The target was a DUF4252 domain-containing protein from Cytophagales.

Target sequence: MMKAKLIGILLLAVAACTPKSEYQVMLERELASEVRNDSLFLGFHFGMSQKDFYASCWDMNKQGLLIQGPSNLSVEYFLDDELDFPAFMRFYPQFDQQNAIYNMPVEFVYKAYAPWDKTTSSDSLLLDVKDLMEDWYGEGFVFLEDPEGARSVWVKVDGNRRIRIFKRDVSVVAMDISDMTNGKMKEKDG

Starting antibody Fv (heavy chain H:, light chain L:, each numbered sequentially): VH: EVQLLESGGGLVQPGGSLRLSCAASGFTFSDYRMMWVRQAPGKGLEWVSSINALGGNTFYADTVKGRFTISRDNSKNTLYLQMNSLRAEDTAVYYCARARGWSKTTLDYWGQGTLVTVSS VL: QSALTQPASVSGSPGQSITISCTGTSSDELTRRVVSWYQQHPGKAPKLMIYDTSKRPSGVSNRFSGSKSGNTASLTISGLQAEDEADYYCSSRAKGAYVVFGTGTKVTVL

The two are predicted to dock like this:
């Protein structure tokens, strides 16, 4: 439940009425299609080895495209004009037992976030990121909310690839891109 | 070389329709957001419409919303603008333009434009 | 929304530097956003000169530079040459519309 508590358990708990069956229908349909979408972003993909991930990051760093993020396992990319305001995009993939990428947690934050400026809040950023992800991955995000309205997520499934976007706190929007056919995703509830 | 070539402009009466096309070459068309920008004679540039790389998200200036439809055929490397219910104020040179990278605002290559004249 | 505000014209002599301003119509419209600049010769399509406020595309002379302070962006042309005589437009993202252009500035080389 560690990464999934930021991400996954919310969706399963919301299955009682409408619109919870919309997500379940989408997930079952997409997995049954056996379509594979392995692409993430910046040339990263499901199945990429840890070695190749580091090599790609070093190459992009030498070109000035990526830098070390503010934490130990974090890579930072600047979104200068892809969102309404400049933002940091921070990520570090998770590797399966074969040292291959199966999940990509991502965080976004506006560079000029201020707690008194609602236009830079995660409420605004959530919509901005969702629009950008529709540009990258297409339409089909559905909104899910738990019965009490305390937690919500935008989710899309296309083939094996699940994309979730949600507010982590007042300034940060989180995303994960998961290979739902990978055995590590099945272990999340253990 | 990136090339964008607009066609389909001409003279049309108010209330009429035209369909503009933009043939793209020299780049992977399906990777790029595309836009239409117009310029009335002697006037400045006005953004008209944008479409994302996959074609599912479209955006319009208020002045054309409901009358114009942007579309693309990625198998033919072609961008389109269907213009209906044309008015005299739609008279302009219409440019096809490509967005830089993932930008929603910056246009790195432009076509030569096609003239649309709306006159009785 | 409204176009970004630019002076109608700016002039200079060959070899001089000139600056073209671009101001958001609301007090913070440009403050946190990037600005692009386009050059347009008569009868020609616009050409991108500056993106991300201060970066030049490949093939654009380093005589062109961009900057921004608060709600005002600036394009500076140093070592002014006859071929710099053209119309110049700034552009950015605007609330209620995805792309806004400035009103345009005619540069005259004396």
């Amino acid at each position: 439940m560690m990464k999934a508590k930021l991400i996954g358990i919310l969706l399963l708990a919301v299955a009682a009425c409408t619109p919870k069956s919309e997500y379940q229908v989408m997930l079952e349909r997409e997995l049954a299609s056996e379509v594979r979408n392995d692409s993430l972003f910046l040339g990263f993909h499901f199945g990429m080895s840890q070695k190749d991930f580091y090599a790609s990051c070093w190459d992009m760093n030498k070109q000035g495209l990526l830098i070390q993020g503010p934490s130990n396992l974090s890579v930072e990319y600047f979104l200068d004009d892809e969102l309404d305001f400049p933002a940091f995009m921070r990520f570090y993939p998770q590797f399966d037992q074969q040292n291959a990428i199966y999940n990509m947690p991502v965080e976004f934050v506006y560079k000029a976030y201020a707690p008194w400026d609602k236009t830079t809040s995660s409420d605004s950023l959530l919509l901005d990121v969702k629009d950008l992800m529709e540009d990258w991955y297409g339409e089909g995000f559905v909104f899910l909310e738990d019965p009490e309205g305390a937690r919500s997520v935008w989710v899309k499934v296309d083939g094996n690839r699940r994309i979730r976007i949600f507010k982590r706190d007042v300034s940060v929007v989180a995303m994960d891109i998961s290979d739902m056919t990978n055995g590590k995703m099945k272990e999340k509830d253990g | 070389e990136v090339q964008l070539l607009e066609s389909g402009g001409g003279l049309v009466q108010p209330g009429g329709s035209l369909r503009l096309s933009c043939a793209a070459s020299g780049f992977t068309f399906s990777d790029y957001r595309m836009m239409w920008v117009r310029q009335a004679p002697g006037k400045g540039l006005e953004w008209v419409s944008s479409i994302n790389a996959l074609g599912g998200n479209t955006f319009y200036a208020d002045t054309v919303k409901g009358r114009f439809t942007i579309s693309r055929d990625n198998s033919k490397n072609t961008l389109y603008l269907q213009m209906n219910s044309l008015r005299a104020e739609d008279t302009a040179v219409y440019y096809c333009a490509r967005a830089r990278g993932w930008s929603k605002t910056t246009l790195d290559y432009w076509g030569q434009g096609t003239l649309v004249t709306v006159s009785s | 929304q409204s176009a970004l505000t630019q002076p109608a014209s700016v002039s200079g002599s060959p070899g001089q530097s000139i600056t073209i301003s671009c101001t958001g119509t609301s007090s913070d419209e440009l403050t946190r956003r990037v600005v692009s600049w386009y050059q347009q010769h008569p009868g020609k399509a616009p050409k991108l000169m500056i993106y991300d406020t201060s970066k030049r595309p490949s093939g654009v002379s380093n005589r062109f530079s961009g900057s921004k302070s608060g709600n005002t962006a600036s394009l500076t042309i140093s070592g002014l040459q006859a071929e710099d005589e053209a119309d110049y437009y700034c552009s950015s993202r605007a609330k209620g519309a995805y792309v806004v252009f400035g009103t345009g500035t005619k540069v005259t080389v004396l």

All structures and effects below were computed rather than measured, and real binding may differ.

## Step 1

H:L54I, L:R33Q and L:D52T together were expected to enhance affinity greatly. The starting design had no reliable placement. Now H:I54, in CDR-H2, rested against E134, G138 and E139 (unprefixed residues are the target's). L:Q33 hydrogen-bonded to the D84 backbone and contacted F85, while L:T52 hydrogen-bonded to D80, plausibly suiting it better than another acid. This variant became the running best.

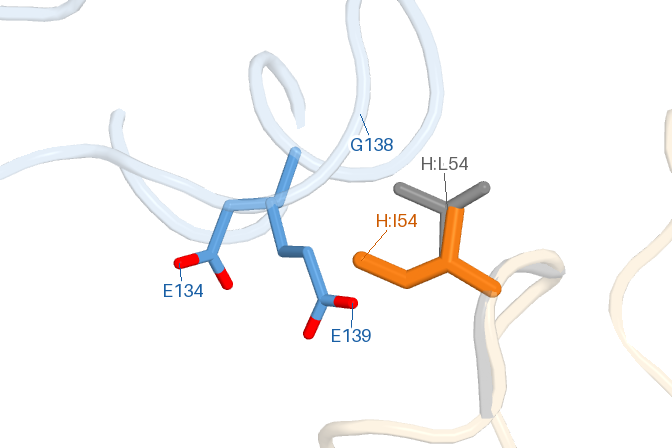
H:L54I near E134, G138 and E139, with the old binder laid onto the new pose (old side chain gray, new orange, target residues blue). Dashes in these pictures mark polar contacts in a single prediction; the discussion ignores those that don't recur across predictions.

## Step 2

L:Q33R with L:G96S was predicted to weaken binding. L:R33 kept the F85 contact but lacked glutamine's hydrogen bond to the D84 backbone, a possible cause. Neither residue at L:96 engaged the target steadily.

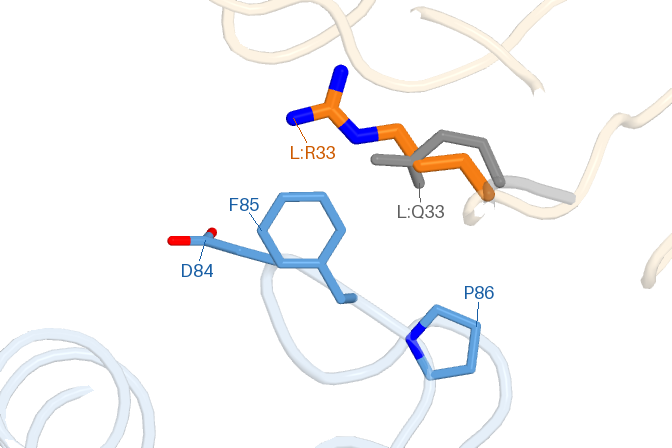
L:Q33R beside D84, F85 and P86.

## Step 3

Combining H:R33S, H:S103A and L:R93I was predicted to be severely damaging, and the binder could no longer be placed reliably. H:R33 and L:R93 had formed salt bridges with D135 and D84, and H:S103 had hydrogen-bonded to D81. Each replacement removed a partner for a target carboxylate, so any could have contributed.

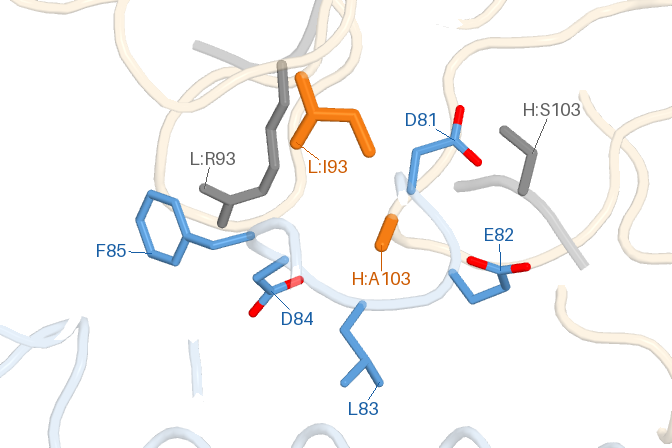
H:S103A and L:R93I near target residues D81 to F85, with the variant laid onto the earlier pose.

## Step 4

H:K104R was predicted to destabilize the complex greatly, leaving no dependable pose. This CDR-H3 lysine had formed salt bridges with D84 and D128, lain against E82 and L83, and shared a backbone hydrogen bond with D81. Positive charge alone was apparently insufficient; arginine's broader guanidinium group may have fitted poorly.

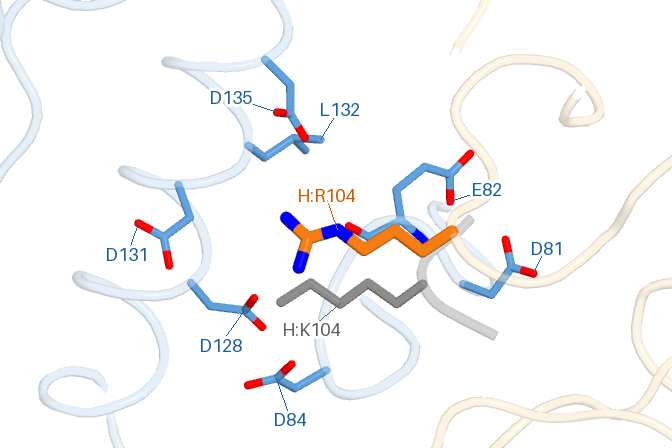
H:K104R among D81, E82, D84, D128, D131, L132 and D135.

## Step 5

The H:T106N variant was expected to be a weaker binder. Both threonine and asparagine hydrogen-bonded to D81 from CDR-H3, so the contacts did not explain the difference.

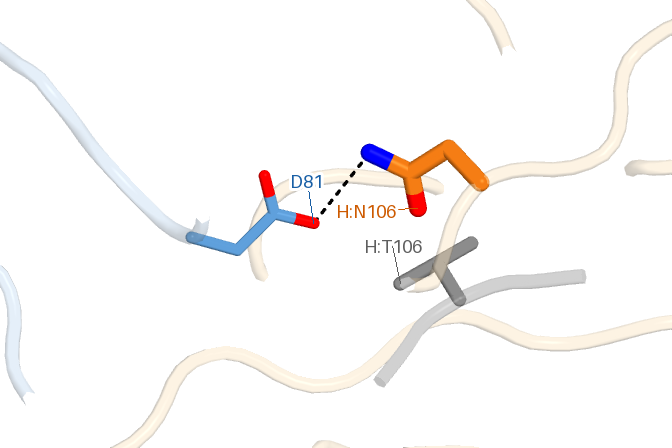
H:T106N beside D81.

## Step 6

Reverting with H:I54L and L:Q33R was expected to reduce affinity. H:L54 only grazed G138, where isoleucine had also reached E134 and E139. L:R33 preserved glutamine's contacts, but the H:N57–D131 hydrogen bond and the H:W102–D135 and H:K104–L83 packing disappeared, suggesting a looser heavy-chain fit.

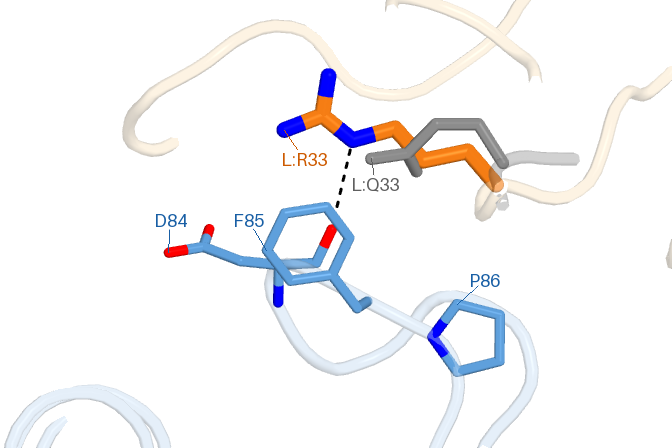
L:Q33R near D84, F85 and P86.

## Step 7

L:Q33R and L:T52D, also reversions, were predicted to destabilize the complex. L:R33 lacked the F85 contact, and L:D52 exchanged a hydrogen bond to D80 for probable repulsion from D80 and D81. The pose shifted: H:N52 gained a hydrogen bond to the D135 backbone and the light chain reached further contacts, but H:I54 left G138, H:N57 left D131 and H:W102 left D135.

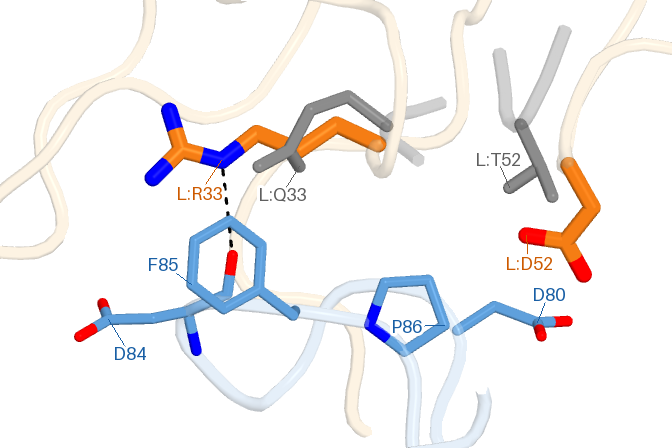
L:Q33R and L:T52D with D80, D84, F85 and P86.

## Step 8

The replacements H:N57Y, H:R100H and H:W102Y were predicted to weaken binding sharply, with no trustworthy pose remaining. H:N57 had hydrogen-bonded to D131 and E134, H:R100 had bridged D80 and D81, and H:W102 had lain against E82, D135 and W136. Shorter and mostly neutral, histidine would be unlikely to sustain those salt bridges, although its effect was not isolated.

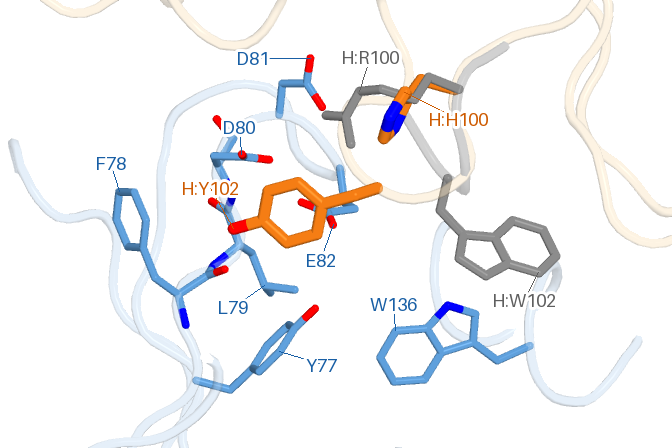
H:W102Y and H:R100H near target residues Y77 to E82 and W136, with the variant laid onto the earlier pose.

## Step 9

With H:D108A, L:Q33R and L:T52D, the design was expected to be a much stronger binder, and it became the running best. In a shifted pose, L:R33 formed a salt bridge with D84, H:N52 bonded to the D135 backbone, and H:W102 moved from D135 to F41 and L42. L:D52 sat near the like-charged D80.

Only H:D108A distinguished this variant from that of step 7, so it accounted for the turnaround. Neither residue at this CDR-H3 position touched the target steadily. Removing a negative charge may have eased approach to the acidic surface or altered the loop's conformation.

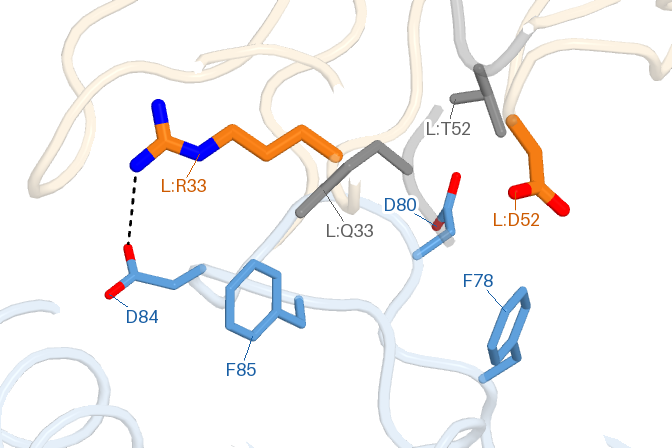
L:Q33R and L:T52D with F78, D80, D84 and F85.

## Step 10

A large loss of affinity was expected from H:Y32H, which left the placement uncertain. The tyrosine had made no persistent target contact, so the interface offered no explanation. It may have supported the shape of CDR-H1 or neighbouring loops.

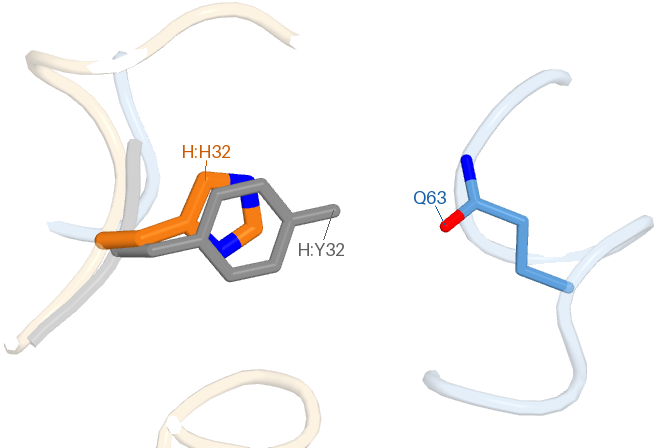
H:Y32H near Q63, with the variant laid onto the earlier pose.

## Step 11

Together, H:D31K, H:R33Y and H:W102Y were predicted to be highly damaging and gave no reliable pose. H:D31 had lacked steady contacts, whereas H:W102 had rested against F41, L42 and W136. As in step 3, H:R33 was replaced by a residue unable to form its salt bridge with D135, a plausible but unisolated cause.

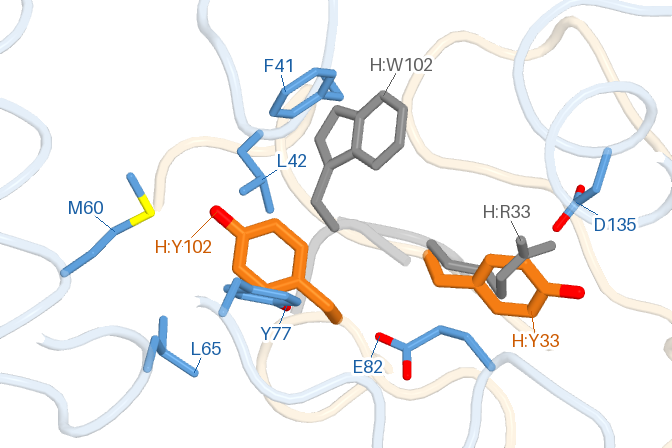
H:W102Y and H:R33Y near F41, L42, M60, L65, Y77, E82 and D135, with the variant laid onto the earlier pose.

## Step 12

H:I54L with H:A99G was predicted to strengthen binding and became the running best. H:I54 had only brushed S39 and W136, H:L54 brushed S39, and H:99 made no steady contact before or after. Elsewhere, L:R32 exchanged a salt bridge with D117 for a hydrogen bond to the T119 backbone, and L:D52 stopped pressing against D80. Glycine may have let CDR-H3 settle differently, but the contacts gave no clear explanation.

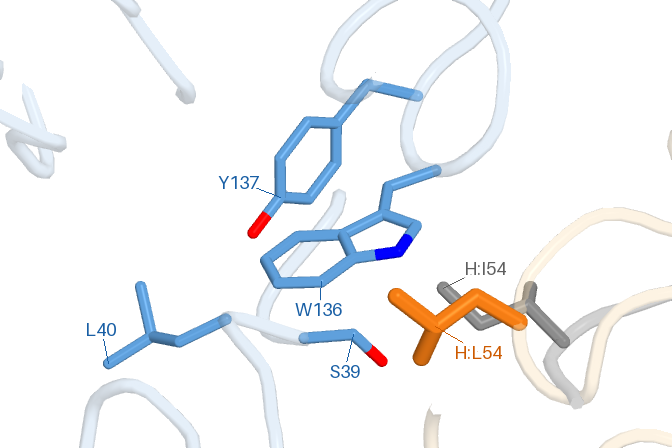
H:I54L near S39, L40, W136 and Y137.

## Step 13

H:W102V was expected to enhance affinity and was carried forward. Tryptophan had contacted F41, L42 and W136, whereas valine only skimmed L42. However, H:S103 gained a hydrogen bond to W136, and H:N57 switched from the E134 and D135 backbones to the D135 side chain, while H:F59 left D135. The smaller residue may have made room for these polar interactions, outweighing the lost packing.

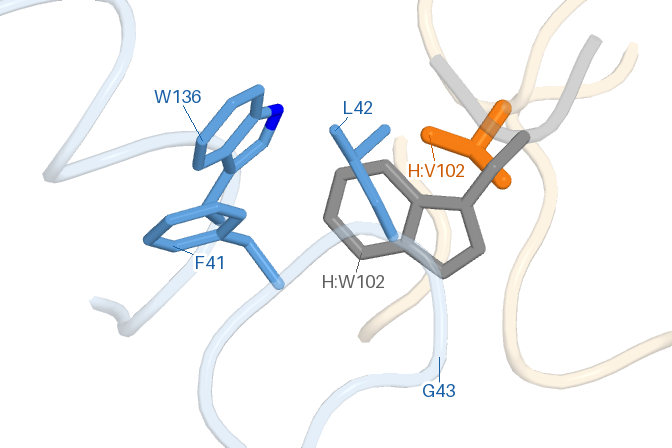
H:W102V near F41, L42, G43 and W136.

## Step 14

Pairing H:L54I with L:K95D was predicted to destabilize the complex severely, and no credible pose remained. H:L54 had lain against Y137, and L:K95, in CDR-L3, had lightly touched D84. Since isoleucine had been accommodated in earlier designs, the charge reversal beside D84 was the likelier cause.

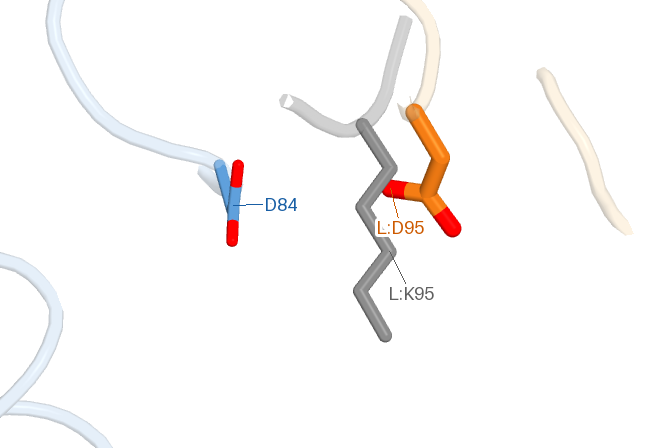
L:K95D beside D84, with the variant laid onto the earlier pose.

## Step 15

The variant carrying H:N57G, H:R100L and L:V34I was expected to be a much weaker binder. H:G57 lost the hydrogen bond to D135, and H:L100 lost both the D80 salt bridge and the bond to the G64 backbone. H:K104 also disengaged from Y77 and F78, and H:N52 from the D135 backbone. New contacts from L:I34 to D81, and from H:A53 and H:S103 around D135 and E82, apparently could not compensate.

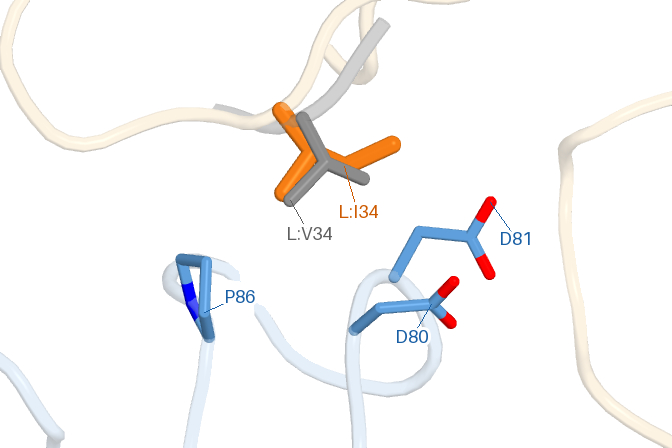
L:V34I near D80, D81 and P86.

## Step 16

H:S103N and L:D52E were expected to reduce affinity greatly. H:N103 lay against E82 and W136 without serine's hydrogen bond to W136. The longer L:E52 reached F78 and pressed against D80, still carrying a like charge. H:N57 lost its bond to D135, and L:R33 its contacts with the D84 backbone and F85, suggesting that the added bulk disturbed the fit.

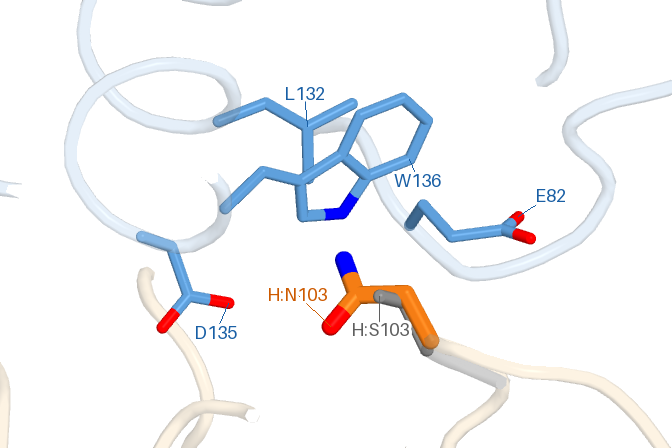
H:S103N near E82, L132, D135 and W136.

## Step 17

H:K104Y, L:V34P and L:R93Y were predicted to weaken binding drastically, leaving no dependable placement. H:K104 had bridged D80 and E82, bonded to the F78 backbone and lain against L65 and Y77. L:R93 had bridged D84 and bonded to the backbone from D81 to L83. Tyrosine could reproduce neither charged network, and proline may have distorted CDR-L1 where L:V34 had met D80; these effects were not separated.

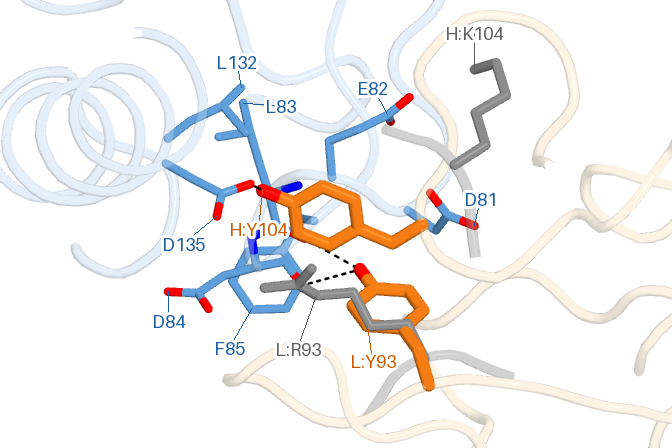
H:K104Y and L:R93Y near target residues D81 to F85, L132 and D135.

## The final design

The best design overall came from step 13: VH: EVQLLESGGGLVQPGGSLRLSCAASGFTFSDYRMMWVRQAPGKGLEWVSSINALGGNTFYADTVKGRFTISRDNSKNTLYLQMNSLRAEDTAVYYCARGRGVSKTTLAYWGQGTLVTVSS VL: QSALTQPASVSGSPGQSITISCTGTSSDELTRRVVSWYQQHPGKAPKLMIYDTSKRPSGVSNRFSGSKSGNTASLTISGLQAEDEADYYCSSRAKGAYVVFGTGTKVTVL

It had a confidently modelled interface and was expected to be a much stronger binder than the start. All the replacements of step 1 had been reversed, leaving only H:A99G, H:W102V and H:D108A, none of which made substantial target contact.

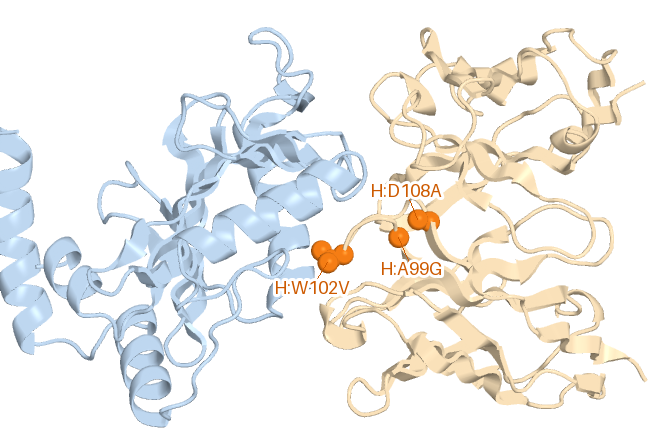
The final complex, with the target pale blue, the binder pale orange and side chains differing from the start shown as orange spheres.

## What the predictions favored

The predictions favored positive and hydrogen-bonding side chains facing the target's acidic D80–F85 loop. H:R100 paired with D80, H:K104 with D80 and E82, and L:R93 with D84, while H:T105 and H:T106 hydrogen-bonded to D81. L:R32 and L:R33 lay against F85 and bonded to T119 and the D84 backbone, respectively. At the helical D135–Y137 patch, H:R33 supplied a salt bridge to D135, H:N52 and H:N57 added hydrogen bonds, the small H:S103 bonded to W136, and H:L54 provided a hydrophobic contact with Y137.

Single-replacement comparisons favored lysine over arginine at H:104, threonine over asparagine at H:106, tyrosine over histidine at H:32, valine over tryptophan at H:102 and alanine over aspartate at H:108. Combined replacements argued, less directly, against removing the arginines at H:33, H:100 and L:93, adding bulk at H:103 or L:52, or placing an acid at L:95, although L:D52 was predicted to be tolerated near D80. Overall, the predictions favored preserving the charged and polar contacts while trimming bulk and negative charge from the CDR-H3 positions around them.